# Side-chain changes in a minibinder for an Arenimonas DUF4878 protein

The target is a DUF4878 domain-containing protein from Arenimonas.

Target sequence: MKKLRLTALAAVTFALAACGGGNGPGDVIIRMNAELCSSGDPSTIAKYASASSQPVVGMITAVMSEPAKAEEMKKQVKEGCESAKPIEILEEKIDGDKATVRFRNPEGEEETQQLVKEDGQWKLVLAPDK

Starting binder sequence: PEPEEKKEELRQIRLWARIHAFLAKLLDPLIPENIDKNTKKLKEGGLGEEERKEAIAKIKFFKVIAKDLADDGQNYADELKEV

The two are predicted to dock like this:
């Protein structure tokens, strides 16, 4: 399976990820990760976070408000992106305004991410409800 | 048995716990440092009105962050005990 001869240009999603060509829940995970890695900015997560996840956004803001900690967090993002495997959407379950996506993360491990639809957009649930 | 739904729930809890652990590592020293620094500024005086408002807002902000961080940590401990 590792015999990709193509020097990976922008050709990262040639497989039938074509079925993910919209604004579905899995597309949001892929797009957030791509924007995070292209910008190198951890604050990118705030654009994609649900209303219930705003405490996590606040924590990121606190870290980014201190230059030394912001650099540490940016370094972690950069290192993760440099060794990242492609995200693979394995399963999407949509129930109205709620969704659950099982995917293979950049480390190659399976994870499950909940999303909620807010104002017509799928947002990541980054913390449990209280 | 419904092992598949349980596995999905545990994966979600682990993801949230991982996010929390990463943020806690960065925030644990920042929270008391920023609260103490801004408390000292207010105590020493000599601030203009905007600087005073900013110091108060920062103390309040970091106290909220500290509470949220502690609440999330307790939630994950509770969820993982139900293994």
């Amino acid at each position: 399976m590792k015999k990709l001869r193509l020097t990976a240009l922008a050709a990262v999603t040639f497989a039938l990820a074509a079925c993910g060509g919209g604004n579905g829940p899995g597309d949001v995970i892929i797009r957030m990760n791509a924007e995070l890695c292209s910008s190198g900015d951890p604050s990118t997560i705030a654009k994609y976070a649900s209303a219930s996840s705003q405490p996590v956004v606040g924590m990121i803001t606190a870290v980014m408000s201190e230059p030394a900690k912001a650099e540490e967090m940016k370094k972690q993002v950069k290192e993760g992106c440099e060794s990242a495997k492609p995200i693979e959407i394995l399963e999407e379950k949509i129930d109205g305004d709620k969704a659950t996506v099982r995917f293979r993360n950049p480390e190659g491990e399976e994870e499950t991410q909940q999303l909620v639809k807010e104002d017509g957009q799928w947002k990541l649930v980054l913390a449990p409800d209280k | 048995p419904e092992p598949e739904e349980k596995k999905e729930e545990l994966r979600q809890i682990r993801l949230w716990a991982r996010i929390h652990a990463f943020l806690a590592k960065l925030l644990d020293p920042l929270i008391p440092e920023n609260i103490d620094k801004n408390t000292k500024k207010l105590k020493e005086g000599g601030l203009g009105e905007e600087e005073r408002k900013e110091a108060i807002a920062k103390i309040k902000f970091f106290k909220v962050i500290a509470k949220d961080l502690a609440d999330d940590g307790q939630n994950y401990a509770d969820e993982l005990k139900e293994v």

Every structure and every effect on binding described here is computed, not measured.

## Round 1: Leu30 to Gln

Leu30, in the binder's first helix, rests against the target's Glu66 and Lys69. When it becomes Gln, predicted affinity falls sharply, and the starting design remains the running best. The model cannot place the variant reliably. Glu and Lys carry their charges on hydrocarbon stems, which may suit a nonpolar leucine better than a polar amide.

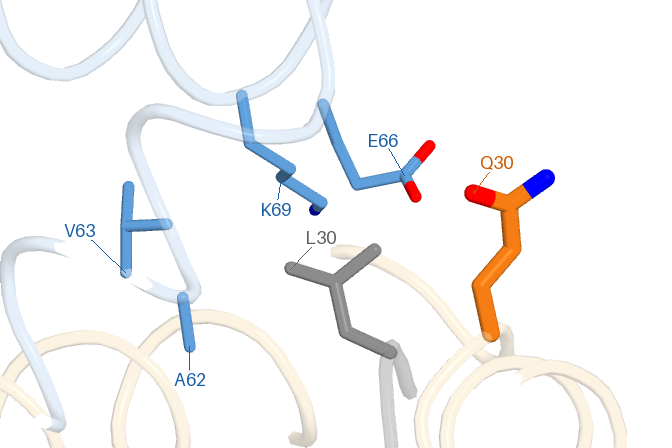
Leu30 to Gln is overlaid on the earlier pose, with the old side chain gray, the new one orange, and target residues Ala62, Val63, Glu66 and Lys69 blue. Dashes in these pictures mark polar contacts in a single prediction; the description keeps to bonds found in a majority of the models.

## Round 2: Glu8 to Arg

Near the beginning of the same helix, binder Glu8 lies against target Thr112. With Arg here, the design is far less likely to bind, by the model, and the change is dropped. No dependable complex emerges. One possible cause is that reversing the charge adds a cation where target Arg102 and binder Arg11 are already close together.

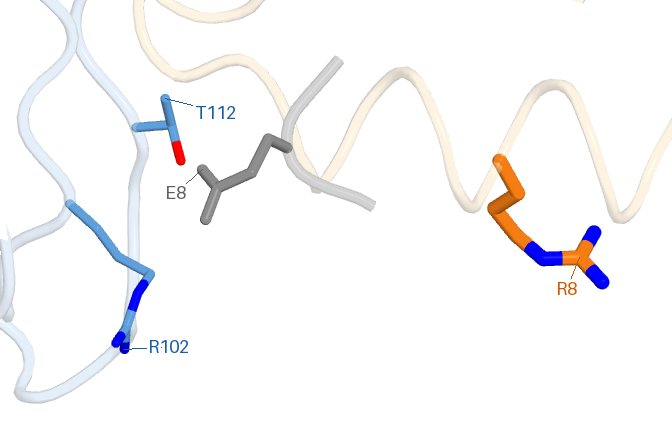
Glu8 to Arg is overlaid on the earlier pose beside target Arg102 and Thr112.

## Round 3: Leu26 to Phe

Binder Leu26, a first-helix residue touching the target's Val63, Glu72 and Met73, changes to Phe. Predicted affinity rises, and this variant becomes the running best. The ring keeps the same partners, while binder Ile19 now meets target Leu126 and binder Lys25 hydrogen-bonds to target Gln76. The larger side chain probably covers this partly hydrophobic patch more fully and helps seat the helix.

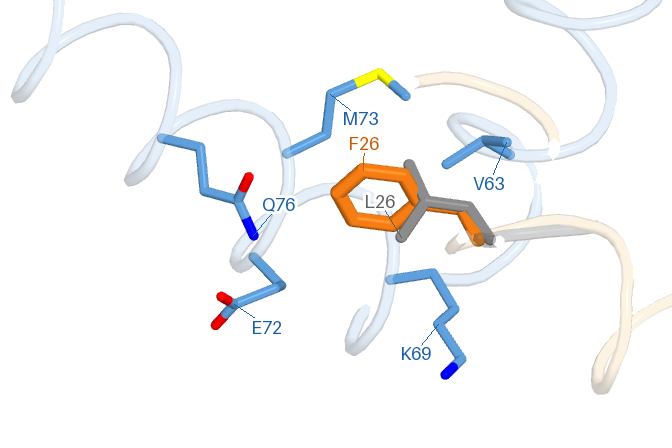
Leu26 to Phe is shown among target Val63, Lys69, Glu72, Met73 and Gln76.

## Round 4: Arg11 to Gln

Arg11, in the binder's first helix, touches target Arg102, Glu110, Glu111 and Thr112, and hydrogen-bonds to the threonine. Changing it to Gln leaves predicted affinity about level, so Arg stays. Gln retains only the packing and hydrogen bond with Thr112, and binder Glu4 comes near the similarly charged target Glu91. Relief from repulsion between the arginines may roughly offset the lost contacts.

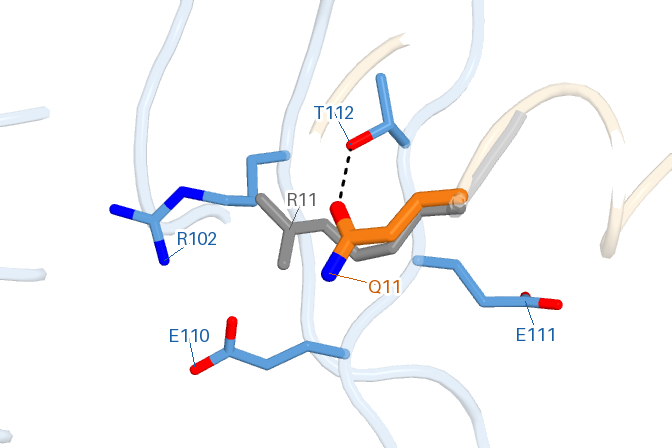
Arg11 to Gln appears with target Arg102, Glu110, Glu111 and Thr112.

## Round 5: Gln12 to Ser

The next binder residue, Gln12, leans on target Gln114. Shortening it to Ser is expected to reduce affinity greatly, and the running best keeps Gln. The variant has no trustworthy bound arrangement. Both residues are polar, so the likelier problem is that serine cannot reach across to the target's strand.

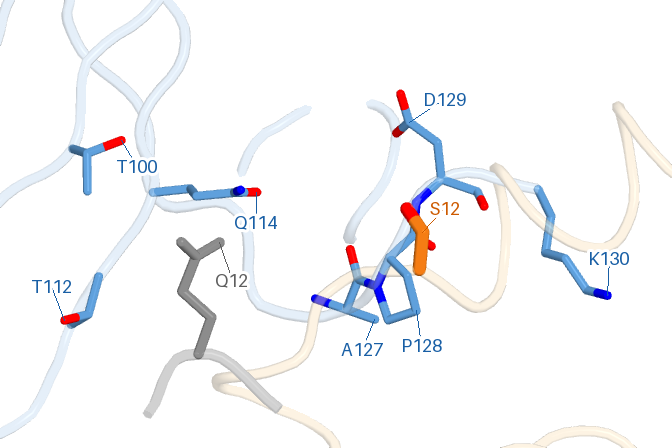
Gln12 to Ser is superimposed on the earlier pose near target Thr100, Thr112, Gln114 and Pro128.

## Round 6: Leu23 to Ala

Binder Leu23 extends from the middle of the first helix to target Met59. With Ala in its place, predicted affinity drops steeply, so Leu is retained. The model settles on no convincing complex. Trimming leucine to a methyl group probably leaves a gap in the hydrophobic center of the interface.

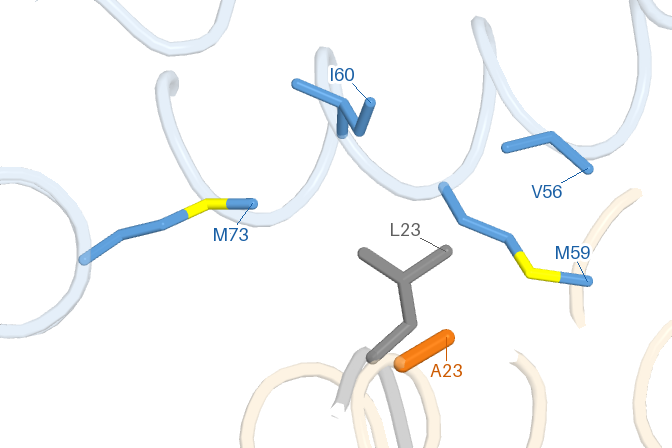
Leu23 to Ala is shown with target Val56, Met59, Ile60 and Met73.

## Round 7: Gln12 to Lys

Binder Gln12, still against target Gln114, now becomes Lys. By the model, this design is less likely to bind, and it is set aside. Lys only grazes target Thr112, while binder Glu8 loses its packing and binder Arg11 its hydrogen bond with that residue. Binder Leu15 and Phe22 gain contacts, apparently without compensating. Length alone seems insufficient here, and the positive charge may disturb the neighboring side chains.

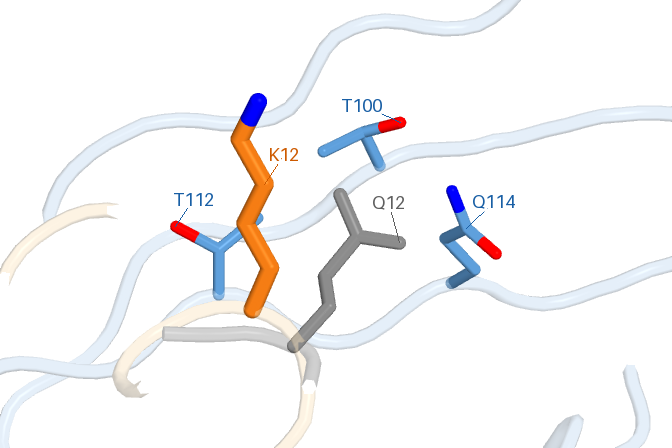
Gln12 to Lys appears beside target Thr100, Thr112 and Gln114.

## Round 8: Asp68 to Trp

On the binder's second helix, Asp68 brushes target Pro55 and Met59. A change to Trp makes binding much less likely, by the model, and is not kept. With no reliable placement, the contacts cannot explain the result. The bulky indole may simply not fit, since a light contact need not mean there is room to spare.

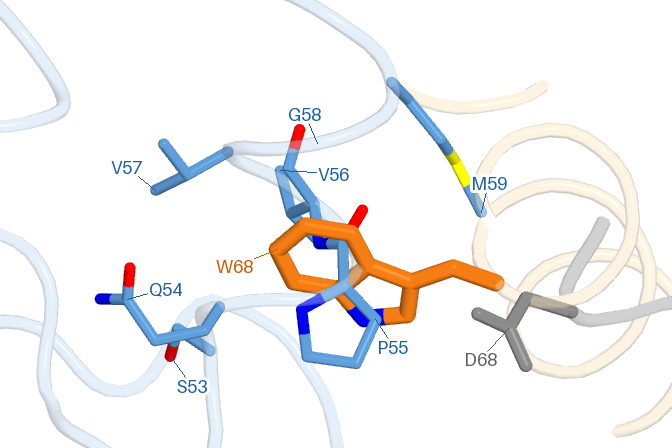
Asp68 to Trp is laid onto the earlier pose along target Ser53 through Met59.

## Round 9: Phe22 to Trp

Binder Phe22, which sits in the first helix against target Met73 and Gln76, is enlarged to Trp. Predicted affinity falls, and Phe stays. Trp touches target Pro42, Met73 and Val77 and hydrogen-bonds to Gln76. Farther along, however, binder Glu8 loses its packing with target Thr112, as does binder Arg11 with target Glu111. Accommodating the larger ring may shift the helix, at a cost greater than the gains.

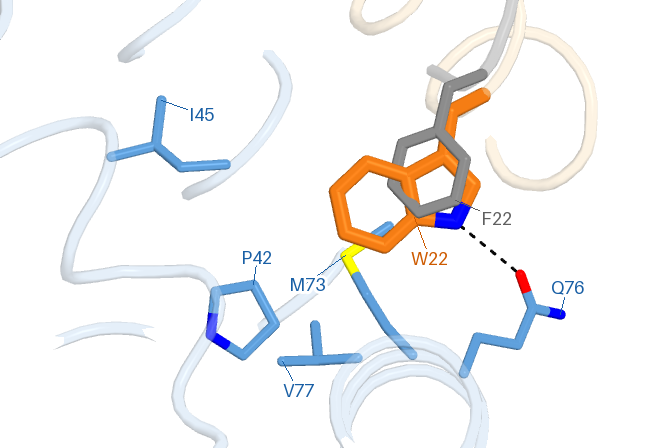
Phe22 to Trp is shown among target Pro42, Ile45, Met73, Gln76 and Val77.

## Round 10: Phe61 to Ala

Phe61, on the binder's second helix, covers target Ala62. Replacing it with Ala is expected to reduce affinity severely, leaving the running best as it is. No bound position can be assigned with confidence. The target's alanine offers only a methyl group, so the binder probably has to supply the bulk that bridges the helices.

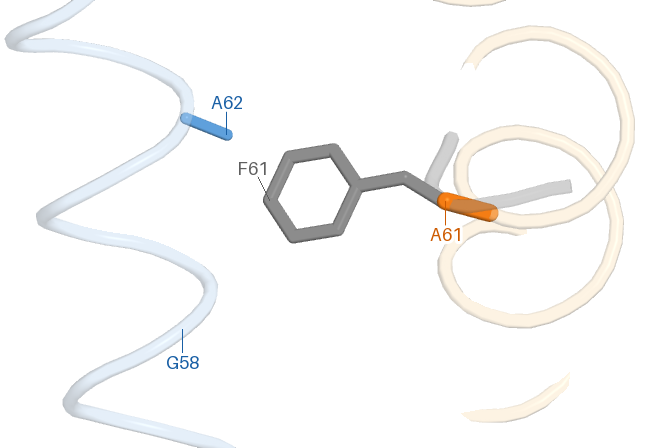
Phe61 to Ala is overlaid on the earlier pose opposite target Gly58 and Ala62.

## Round 11: Asn34 to Val

Late in the first helix, binder Asn34 makes only glancing contact with target Glu66. The change to Val is expected to enhance affinity, and it joins Phe26 in the running best. Val rests against Glu66, which also gains a salt bridge to binder Lys58. Binder Phe61 and Ile65 add contacts with target Thr61 and Ala62, respectively. A compact nonpolar group may let both binder helices settle more closely here.

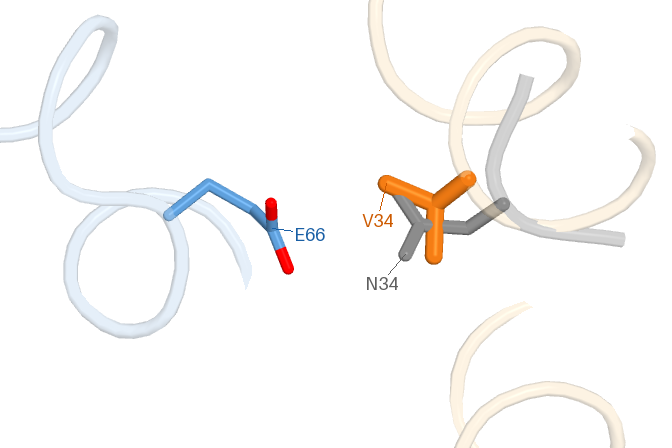
Asn34 to Val is shown next to target Glu66.

## Round 12: Leu30 to Trp

Binder Leu30, a turn from the new valine, still contacts target Glu66 and Lys69. Changing it to Trp sends predicted affinity far down, so Leu remains. Trp keeps those partners and adds target Ala62 and Val63. But Glu66 loses both binder Val34 and its salt bridge to binder Lys58, and binder Phe61 leaves target Thr61. The large ring seems to crowd out its neighbors' interactions.

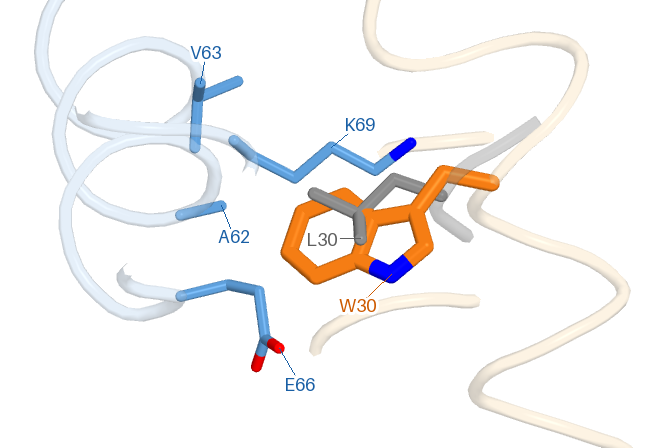
Leu30 to Trp appears among target Ala62, Val63, Glu66 and Lys69.

## Round 13: Leu30 to Tyr

The same binder leucine, against target Glu66 and Lys69, changes to Tyr. The design is much less likely to bind, by the model, and is discarded. Tyr touches both residues and hydrogen-bonds to Glu66, yet that glutamate again parts from binder Val34 and Lys58. Together, Gln, Trp and Tyr suggest that this position needs both leucine's moderate size and its nonpolar character.

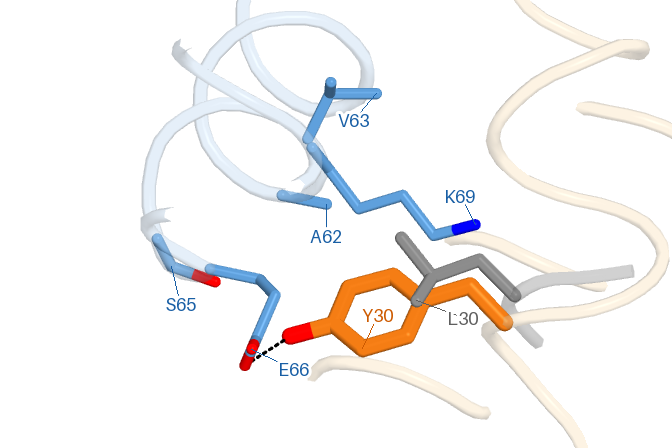
Leu30 to Tyr is shown with target Ala62, Val63, Ser65, Glu66 and Lys69.

## Round 14: Leu15 to Ser

Binder Leu15, in the first helix, lies on Gln113 of a target strand. With Ser here, predicted affinity is essentially unchanged, and the running best keeps Leu. Serine gives up that packing and hydrogen-bonds to target Glu111. On such a polar surface, the two interactions may be worth about the same.

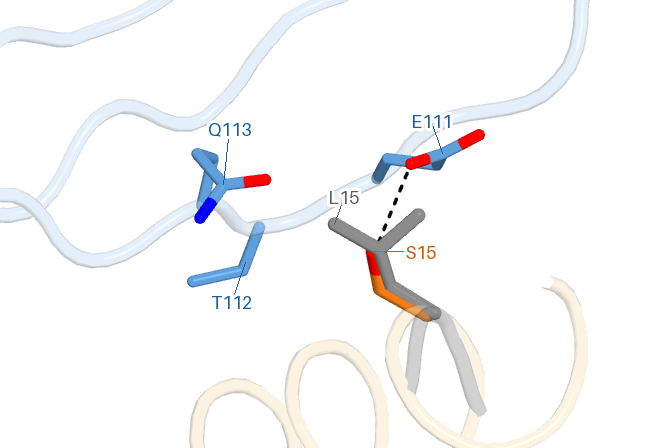
Leu15 to Ser appears alongside target Glu111, Thr112 and Gln113.

## Round 15: Tyr76 to Ile

Toward the end of the second helix, binder Tyr76 meets Pro128 in a target loop. Ile at this position makes the design more likely to bind, by the model, and is carried forward with Phe26 and Val34. It keeps the proline contact, and binder Asn75 now touches Pro128 too. The smaller hydrophobic side chain plausibly allows the helix to approach the loop more closely.

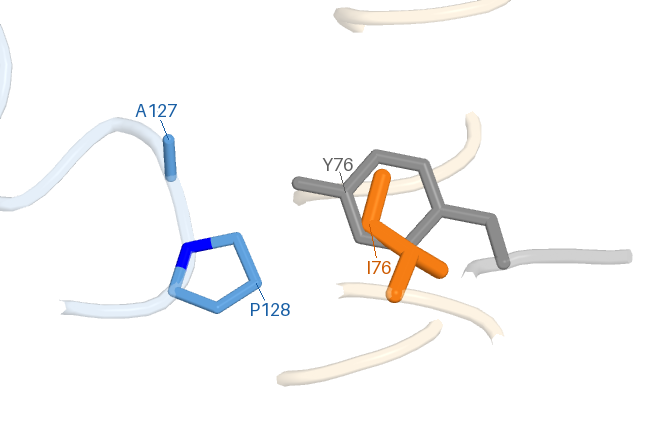
Tyr76 to Ile is shown beside target Ala127 and Pro128.

## Round 16: Leu27 to Val

Binder Leu27, a first-helix residue against target Met59 and Val63, is shortened to Val. Predicted affinity holds about steady, and the change is not adopted. Val only skims those residues, but binder Leu23 now reaches target Val56 and binder Leu30 reaches target Val63. The neighboring leucines appear to make up the lost packing.

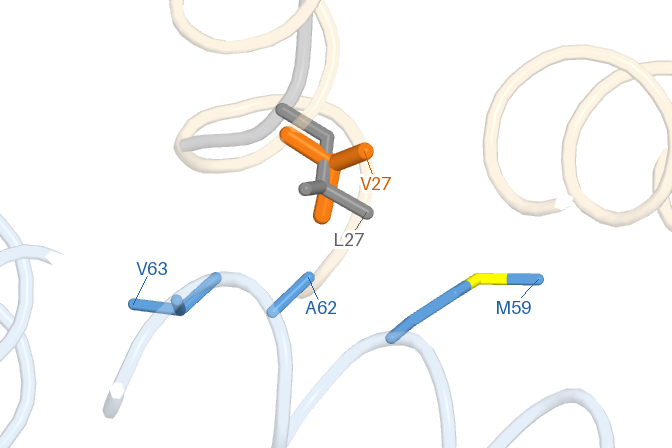
Leu27 to Val appears with target Met59, Ala62 and Val63.

## Round 17: Gln12 to Tyr

In the current running best, binder Gln12 contacts target Thr112. Changing it to Tyr is expected neither to enhance nor to reduce affinity appreciably, so Gln stays. The ring lies against both Thr112 and Gln114 of the target. Set beside Ser and Lys, this suggests that the position accepts uncharged side chains long enough to reach the strand.

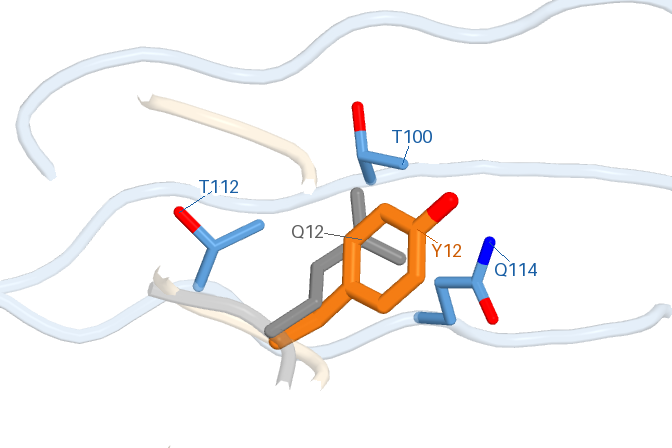
Gln12 to Tyr is shown near target Thr100, Thr112 and Gln114.

## Round 18: Asn75 to Leu

Binder Asn75, touching target Pro128 from the second helix, becomes Leu. By the model, the design is about as likely to bind as before, and Asn is retained. Leu keeps the proline contact and adds target Lys130. That lysine ends the target sequence and may be too mobile for the extra packing to matter.

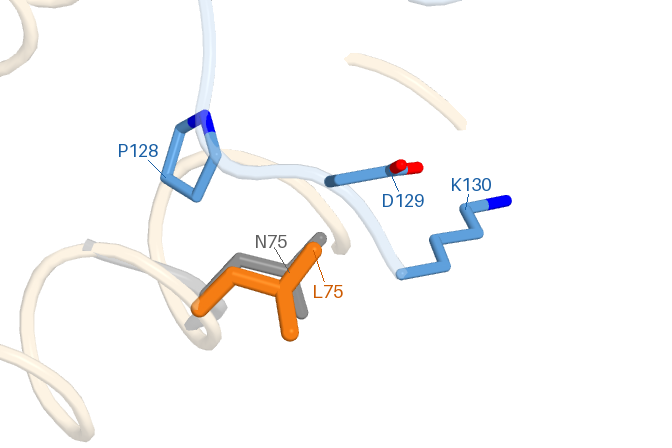
Asn75 to Leu appears beside target Pro128, Asp129 and Lys130.

## Round 19: Leu23 to Ile

Binder Leu23, against target Met59, changes to its isomer Ile. Predicted affinity scarcely moves, and the running best stands. Ile touches target Met59 and Ile60, while binder Phe22 gains target Gln76 and binder Asp72 gains target Met59. Given the result with Ala, hydrophobic volume seems to matter more here than where the side chain branches.

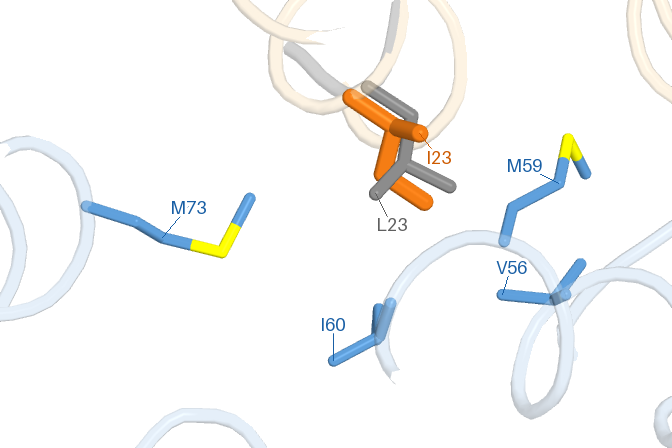
Leu23 to Ile is shown among target Val56, Met59, Ile60 and Met73.

## The best design

The overall best carries Leu26 to Phe, Asn34 to Val and Tyr76 to Ile. Its predicted affinity is far above that of the starting design, and its interface is modelled with confidence.

Final binder sequence: PEPEEKKEELRQIRLWARIHAFLAKFLDPLIPEVIDKNTKKLKEGGLGEEERKEAIAKIKFFKVIAKDLADDGQNIADELKEV

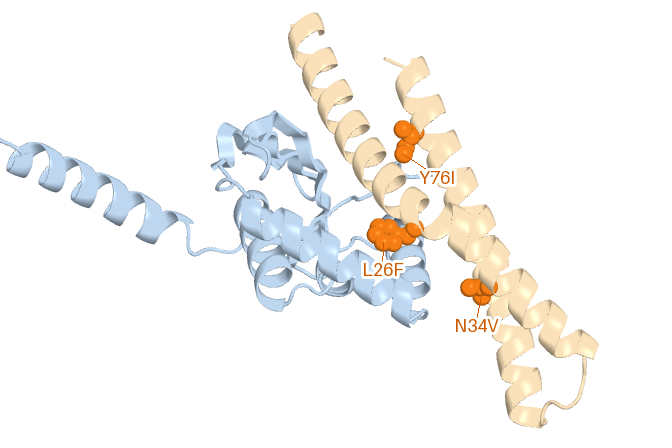
The whole final complex shows the target in pale blue and the binder in pale orange, with the side chains that differ from the start as orange spheres.

## What this target wants from a binder

The predictions favor a hydrophobic binder face over the target's helical surface around Met59, Ala62, Val63 and Met73. The binder supplies it through Phe22, Leu23, Phe26 and Leu27 on the first helix and Phe61, Ile65 and Leu69 on the second. Each position has its own size preference: Phe is favored over Leu at 26 and over Trp at 22, while 23 accepts Leu or Ile and 27 accepts Leu or Val.

At the target's loops, the model prefers aliphatic side chains of modest size. Binder Leu30 and Val34 contact target Glu66 while allowing its salt bridge to binder Lys58, and binder Ile76 suits target Pro128. Nearby, binder Trp16 lies along target Leu126 to Pro128, although no round tests it.

Along the target's polar strands, the predictions favor Glu over Arg at binder position 8, and a long, uncharged residue such as Gln or Tyr at 12. Binder positions 11 and 15 are more forgiving, tolerating Gln and Ser, respectively.

The changes to avoid, by the model, are shrinking binder positions 23 or 61 to Ala or 12 to Ser, placing positive charge at 8 or 12, putting Trp at 22 or 68, and making 30 polar or aromatic. A side chain that gains contacts of its own can still lower predicted affinity when its neighbors lose theirs.